The target is a bacterial arsenate reductase, with the sequence: MKIYGIKNCDTVKKARKWLDENGVAYEFHDFKKDGLTSEKLSQWEAAVGWETLINKRGTTWRKLPDELRDTMSAQIAHQTMLENTSIIKRPVVERDGQVSVGFNADEWAAW

The starting binder is a nanobody, with the sequence: EVQLLESGGGEVQPGGSLRLSCAASGFTISDYFMSWYRQAPGKQREWVSVIPGEDITSYAESVKGRFTISRDNAKNTLYLQMSSLRAEDTAVYYCAKHNLRGPDIYTYWGQGTLVTVKP

The two are predicted to dock like this:
């Protein structure tokens, strides 16, 4: 199991605490420390779509130039997420060849 | 120091062509989203085109099929190839650098170059 996010994000901290408390082995990848490759991001986009990955509720989205938000496409979204990983919903989870986004204790308990 | 120096503006007849250049210094243009904007007299500045870094481009509807944004990384220069020019394309054209990295998102503007399409 691999989880990706920002180390100091509250949702990521909750997810890691849950995994530790339930004895689930995982690798954590910090966007700020380890970066994000175009190839890895493309795999997530193919699995869940770029609209699912983009966090439109955050300040990073609101600070984008208006024309980038208005013309957002798969290609522009890809480059925007590489430039600023803070715009990506977190955690991103890779498990058993599947990709999911976010933390939900009830859903994770069913895994 | 970041600098954006536009050139290539001038007078042209309807149906004509121009290529605008934006020489960048103080940063590497391939590392940033680069754009062209324009401002006609008495109007708000409007977006024309963006190039996000890798062979990806987007255009305002009013210029699609007539304008092409490109860059030469060896010369650190952004271009706007304009063709089939019309009177409504008359404006000051601005090069822009978008910094999307980190917590401080901002746009840096050039000084502009005037394009006049004669009636």
């Amino acid at each position: 199991m691999k989880i990706y996010g920002i180390k100091n994000c509250d949702t990521v901290k909750k997810a890691r605490k849950w995994l530790d408390e339930n004895g689930v082995a995982y690798e954590f990848h910090d966007f700020k420390k380890d970066g994000l490759t175009s190839e890895k991001l493309s795999q997530w986009e193919a699995a869940v779509g770029w609209e699912t990955l983009i966090n439109k509720r955050g300040t990073t989205w609101r600070k984008l130039p208006d024309e980038l938000r208005d013309t957002m496409s798969a290609q522009i979204a890809h480059q925007t997420m590489l430039e600023n990983t803070s715009i990506i919903k977190r955690p991103v989870v890779e498990r058993d060849g599947q990709v999911s986004v976010g933390f939900n204790a009830d859903e994770w308990a069913a895994w | 120091e970041v600098q954006l120096l536009e050139s290539g503006g001038g007078e042209v007849q309807p149906g004509g062509s121009l290529r605008l250049s934006c020489a960048a210094s103080g940063f590497t243009i391939s590392d940033y989203f680069m754009s062209w904007y324009r401002q006609a007299p008495g109007k708000q500045r409007e977006w024309v085109s963006v190039i996000p870094g890798e062979d990806i481009t987007s255009y305002a509807e009013s210029v699609k099929g007539r304008f092409t944004i490109s860059r030469d990384n060896a010369k650190n220069t952004l271009y706007l190839q304009m063709s089939s020019l019309r009177a409504e394309d008359t404006a000051v054209y601005y090069c822009a650098k978008h910094n999307l990295r980190g917590p401080d998102i901002y746009t840096y503007w050039g000084q502009g170059t005037l394009v006049t399409v004669k009636p």

Residues are numbered sequentially along each chain, not by an antibody convention. The site is a largely helical stretch of the target from Thr60 to Asn84, where the nonpolar Leu64, Pro65, Leu68 and Ile76 lie among polar residues such as Glu67, Gln79 and Glu83. The binder meets it with all three CDR loops and two framework residues, Tyr37 and Trp47. All structures and outcomes here are computed rather than measured. Each design is made from, and compared with, the best so far, called the parent sequence.

The first design makes T57A in CDR2 and P103D in CDR3. Binder Thr57 has no lasting contact, while the Pro103 backbone hydrogen-bonds to target Lys63. Applied to the starting sequence, the pair is predicted to favor binding strongly, and both edits are kept. Ala57 makes no stable contact and Asp103 only grazes Lys63, so the benefit is probably indirect. Binder Phe33, Gly53 and Ser58 gain contacts with target Ile76, Gln79 and Thr71, respectively, although Arg101 loses its salt bridge to target Glu83.

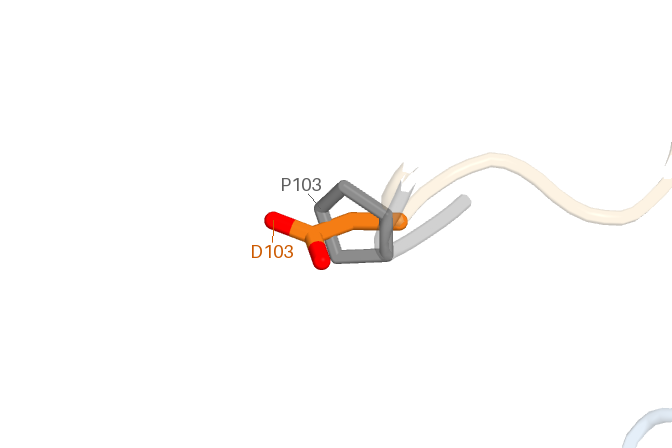
P103D, with no target residue near enough to draw; close-ups show old side chains in gray, new ones in orange and target residues in blue. The close-ups each come from a single predicted structure, whose polar contacts are dashed; only those that persist from model to model count as bonds in the text.

Next, D31S changes a CDR1 aspartate that brushes target Gln79 and Glu83, and A57T restores threonine at a noncontacting position. The variant's predicted affinity falls far below that of the parent sequence. Ser31 brushes only Glu83, and the three contacts just gained disappear as others form, suggesting that the binder sits differently.

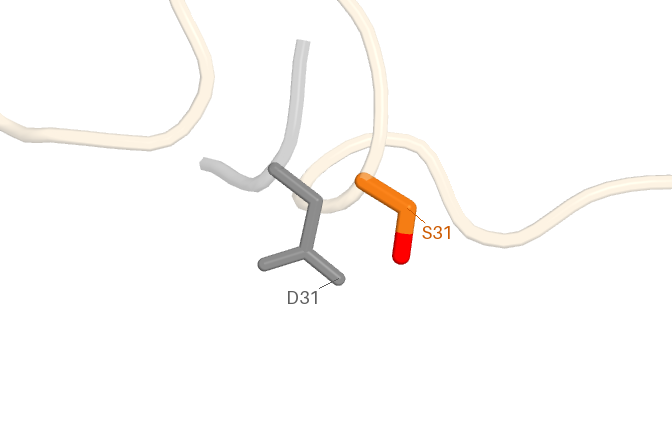
D31S, with no target residue within drawing distance.

P52R replaces a CDR2 proline grazing target Gln79. L100V shortens a CDR3 leucine that lies against target Leu64, Leu68 and Thr80 and hydrogen-bonds through its backbone to Asn84. Taken together, the edits appear in the model to disfavor binding strongly. No reliable bound arrangement emerges; arginine may be too bulky, or valine too short.

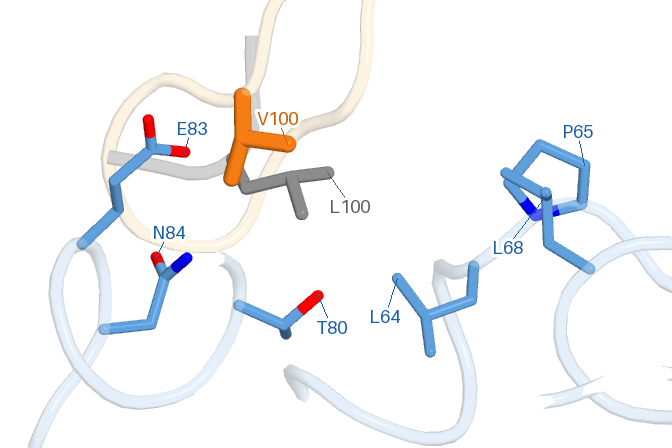
L100V beside target Leu64, Leu68, Thr80 and Asn84.

P52Y, S58F and L100Y put aromatic rings at the same two positions and at binder Ser58, which rests on target Thr71. Should these edits be made, recognition is expected to deteriorate sharply. The binder cannot be placed with confidence, plausibly because three larger side chains crowd the interface.

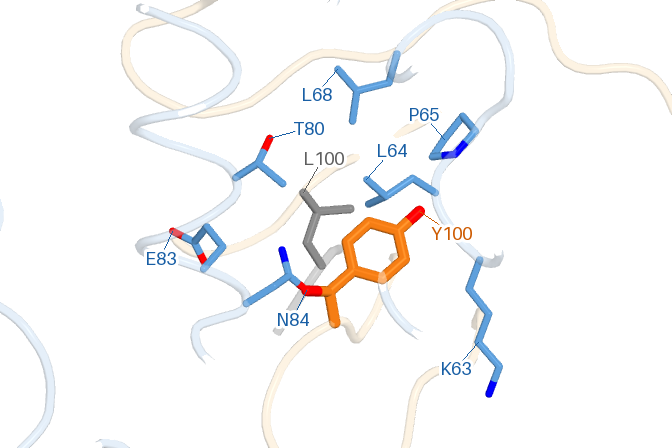
L100Y among target Lys63, Leu64, Leu68, Thr80 and Glu83.

Y32N removes a CDR1 ring lightly touching target Gln79 and Glu83, and R101I replaces the CDR3 arginine lying against Glu83. The predicted effect is strongly unfavorable for binding. The new contacts are uncertain, though losing a positive charge beside glutamate, or the ring's support for its loop, could be responsible.

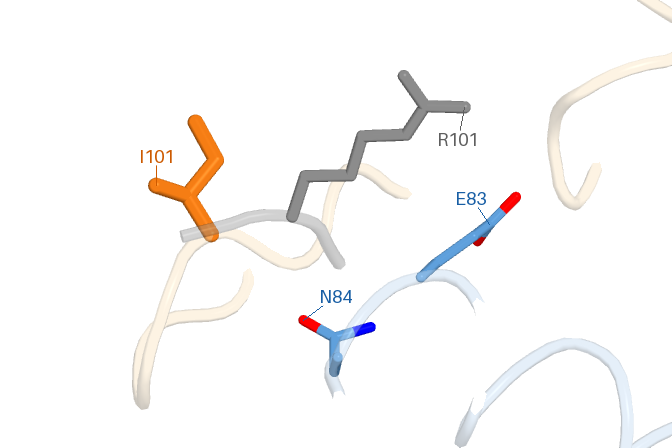
R101I near target Glu83 and Asn84.

E54S, I56V and S58V alter CDR2, where Glu54 skims target Gln79, Ile56 meets Gln75 and Ser58 meets Thr71. Applied to the parent sequence, they are predicted to favor binding, and all are carried forward. The valines keep the same partners, and Ser54 skims Gln75 and Gln79. Binder Ile105 gains contact with target Leu64, while His98 loses a hydrogen bond to target Glu67. Val58 may better suit the methyl group of Thr71, and shedding a negative charge may help near an acidic site, but neither effect is isolated.

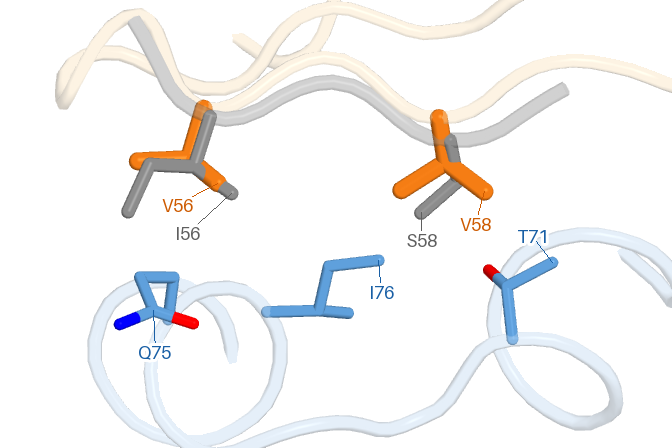
S58V and I56V with target Thr71, Gln75 and Ile76.

L100K and G102Q change the two binder residues whose backbones bond to target Asn84, the leucine also touching Leu64, Leu68 and Thr80. This variant's computed affinity is greatly decreased, and its position on the target is unresolved. Lysine would bring charge into a nonpolar patch, and glutamine may resist a backbone shape that glycine allows.

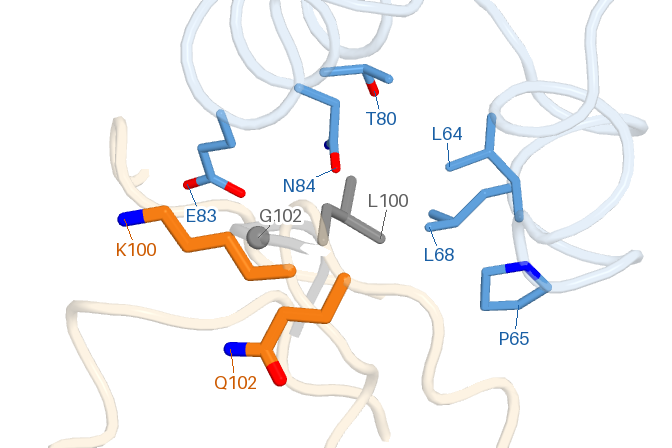
L100K and G102Q beside target Leu64, Leu68, Thr80 and Asn84.

P52A trims the binder proline grazing target Gln79, and V56Y enlarges the valine resting on Gln75. Together they appear to favor binding in the model, and both enter the parent sequence. Ala52 still grazes Gln79, whereas Tyr56 covers both Gln75 and Ile76. In CDR3, Leu100 reaches target Glu83 and Arg101 regains its salt bridge to it. The ring's broader surface is a likely contributor, although alanine may also relax the loop.

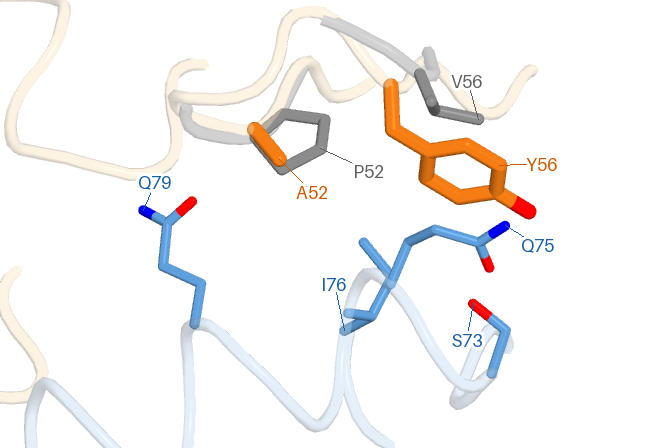
V56Y and P52A with target Ser73, Gln75, Ile76 and Gln79.

S54E, Y56I and A57T restore three starting residues. Binder Ser54 skims target Gln79, Tyr56 covers Gln75 and Ile76, and Ala57 has no regular partner. If these edits are made, recognition is predicted to deteriorate. Ile56 reaches only Gln75, Glu54 and Thr57 make no lasting contact, and the Arg101 salt bridge is lost. Reduced coverage of the target helix may explain part of the decline.

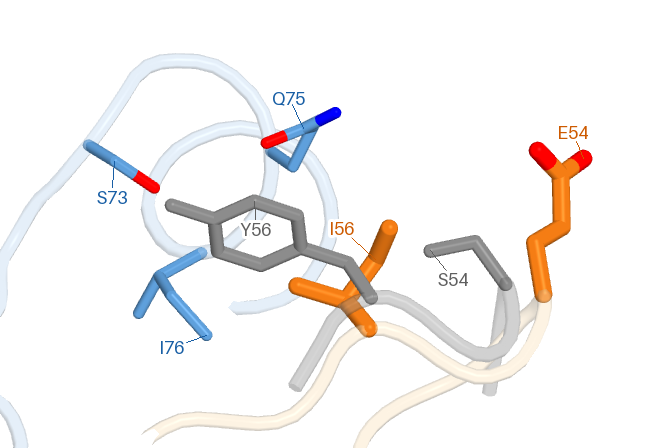
Y56I and S54E near target Ser73, Gln75 and Ile76.

F33Y adds a hydroxyl to the CDR1 ring seated against target Leu68, Ile76 and Gln79, while Y56I again replaces the ring over Gln75 and Ile76. The computed effect on binding is highly unfavorable. Tyr33 keeps its neighbors and adds hydrogen bonds to target Thr80 and the Ile76 backbone. However, binder Ile56 misses Ile76, Leu100 leaves Thr80 and the salt bridge breaks. The new bonds apparently do not repay the disturbed packing and the cost of stripping water from a hydroxyl.

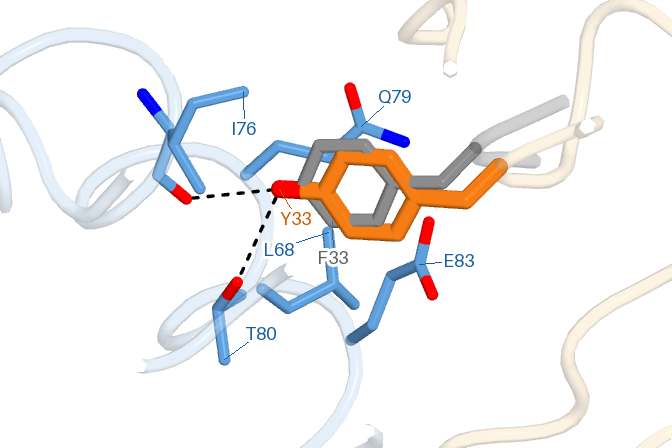
F33Y among target Leu68, Ile76, Gln79 and Thr80.

L100H and R101N replace the binder leucine spanning target Leu64, Leu68, Thr80 and Glu83, and the arginine paired with Glu83. Applied to the parent sequence, they are predicted to disfavor binding heavily. No dependable complex results, perhaps because nonpolar packing and charge pairing are weakened at once.

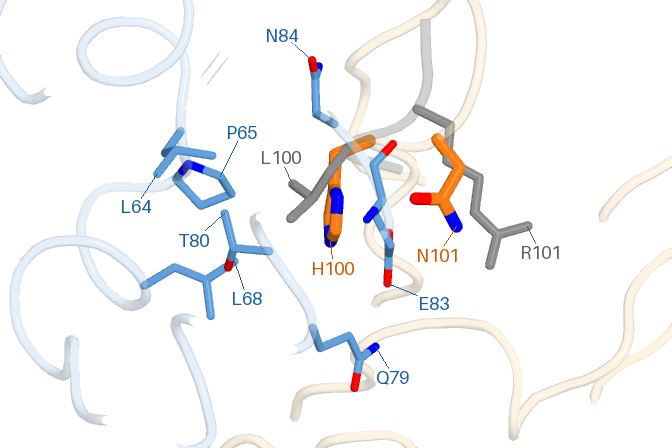
L100H and R101N overlaid on the parent pose, with target Leu64, Leu68, Thr80 and Glu83.

F33T removes the binder ring contacting target Leu68, Ile76 and Gln79, and R101K exchanges the charged partner of Glu83. The variant's modelled affinity is much lower. Thr33 reaches only Leu68, Lys101 touches Glu83 without a salt bridge, and binder Leu100 loses target Leu64. Threonine seems too small, and lysine may not reproduce arginine's pairing geometry.

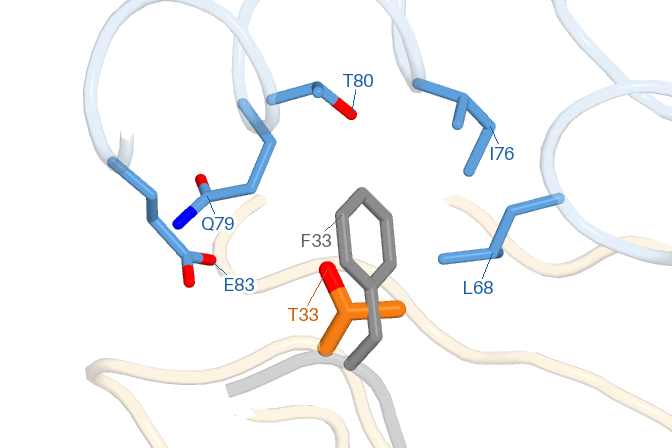
F33T with target Leu68, Ile76 and Gln79.

F33S replaces that same ring, and A52N changes the binder alanine at the edge of target Gln79. Taken as a pair, they appear to disfavor predicted binding severely. The model settles on no trustworthy placement; a small, polar serine would probably leave target Leu68 and Ile76 poorly covered.

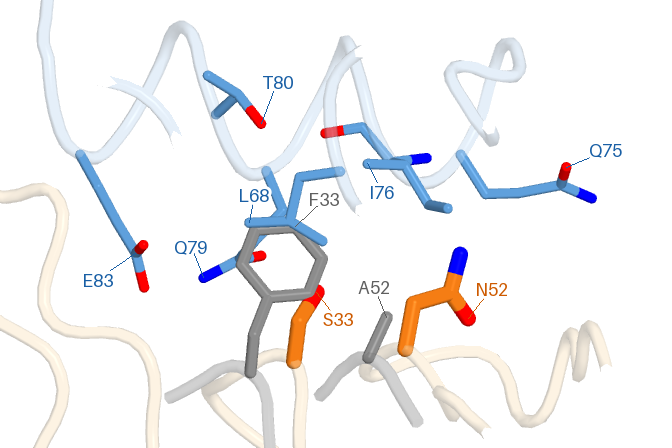
F33S and A52N near target Leu68, Gln75, Ile76 and Gln79.

F33Y, A52V and V58W enlarge those two binder residues and the valine on target Thr71. Should all three be made, recognition is expected to worsen greatly. Crowding is a reasonable inference, but the complex is too uncertain to show where.

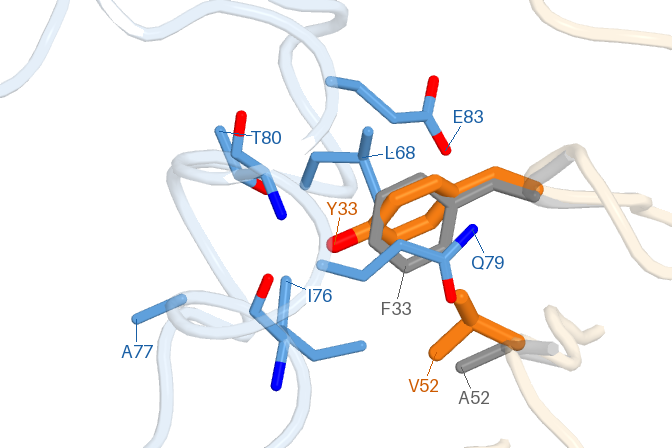
F33Y and A52V overlaid on the parent pose, with target Leu68, Ile76, Gln79 and Thr80.

G53F adds a ring to the CDR2 glycine whose backbone bonds to target Gln79, and L100I reshapes the leucine on Leu64, Leu68, Thr80 and Glu83. The predicted effect is roughly neutral for binding, and the parent sequence stands. Both backbone hydrogen bonds survive, Phe53 leans on Gln79, and Ile100 loses only Leu68. Either both edits are tolerated, or a gain offsets a loss.

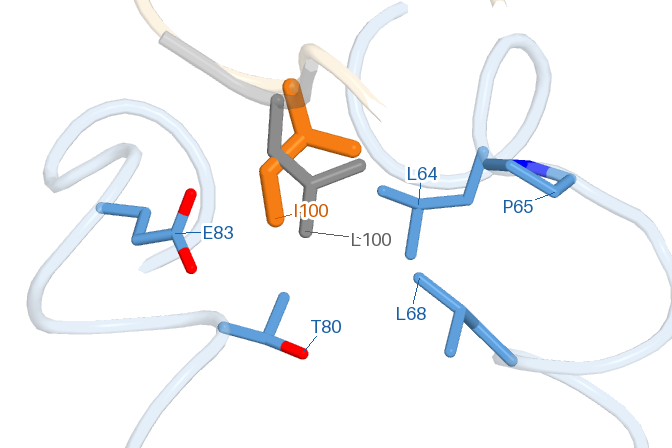
L100I beside target Leu64, Leu68, Thr80 and Glu83.

S54E, D55N and Y56I revisit CDR2, where Ser54 skims target Gln79, Asp55 has no regular partner and Tyr56 covers Gln75 and Ile76. Applied to the parent sequence, they are computed to disfavor binding. Glu54 and Asn55 make no stable contact, and Ile56 here retains both partners. The binder's Gly53 hydrogen bond and Arg101 salt bridge are lost, suggesting that this loop influences how the wider interface sits.

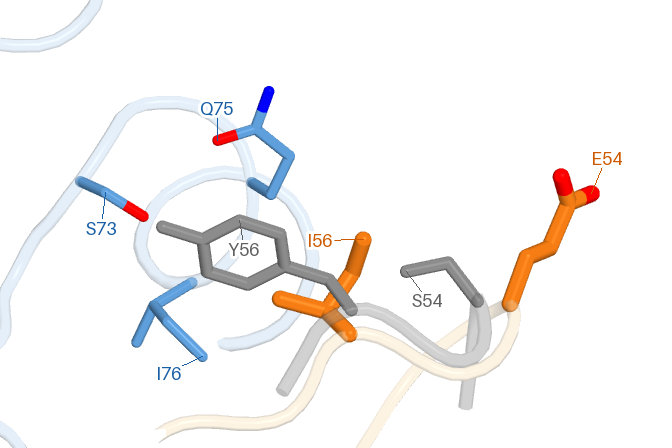
Y56I and S54E with target Ser73, Gln75 and Ile76.

F33W expands the binder ring on target Leu68, Ile76 and Gln79, and S54P replaces the serine beside Gln79. This variant's predicted affinity drops steeply, with no clear binding mode. The indole may not fit, or proline may distort CDR2.

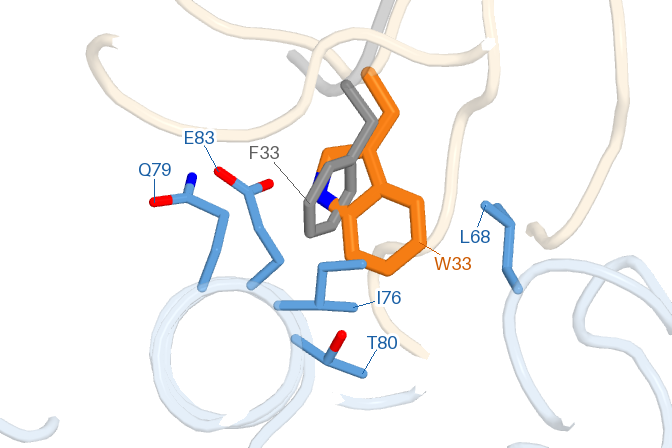
F33W among target Leu68, Ile76, Gln79 and Thr80.

D31R reverses the binder charge brushing target Gln79 and Glu83, and H98V replaces a CDR3 histidine resting on Pro65. Together they appear about binding-neutral in the model and are not kept. Both new residues retain the old contacts. Binder Ser35 and Trp47 gain contacts with target Glu67 and Asp66, respectively, perhaps offsetting the loss of the salt bridge and of Leu100's contact with target Leu64.

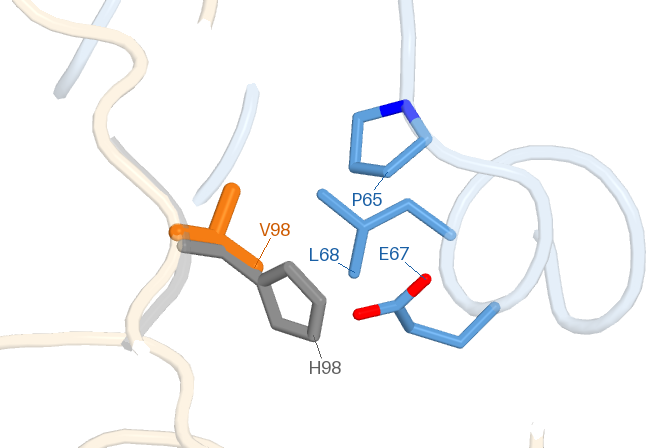
H98V near target Pro65, Glu67 and Leu68.

The best design overall carries P52A, E54S, I56Y, T57A, S58V and P103D. It has a confidently modelled interface and is predicted to bind far better than the start. Its sequence is: EVQLLESGGGEVQPGGSLRLSCAASGFTISDYFMSWYRQAPGKQREWVSVIAGSDYAVYAESVKGRFTISRDNAKNTLYLQMSSLRAEDTAVYYCAKHNLRGDDIYTYWGQGTLVTVKP

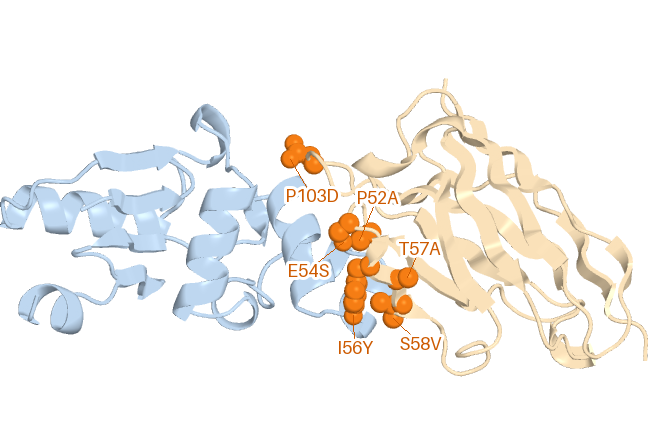
The final complex, with the target in pale blue, the binder in pale orange and side chains that differ from the start as orange spheres.

Because every design combines edits, the preferences of single positions remain inferences. The predictions favor a binder that covers the target's nonpolar residues with phenylalanine at 33 and leucine at 100, with isoleucine tolerated at 100 alongside G53F. They favor arginine at 101 facing target Glu83, and backbone hydrogen bonds from binder position 53 to Gln79 and from 100 and 102 to Asn84. In CDR2 the preferred combination is small residues at 52, 54 and 57, tyrosine at 56 over target Gln75 and Ile76, and valine at 58 on Thr71. Binder Tyr37, Trp47 and Ile105 also support the interface but are untested, while 31 and 98 appear more permissive. The predictions argue against shrinking, enlarging or hydroxylating Phe33, placing polar, charged or aromatic residues at 100, replacing Arg101, and adding bulk at 52 and 58.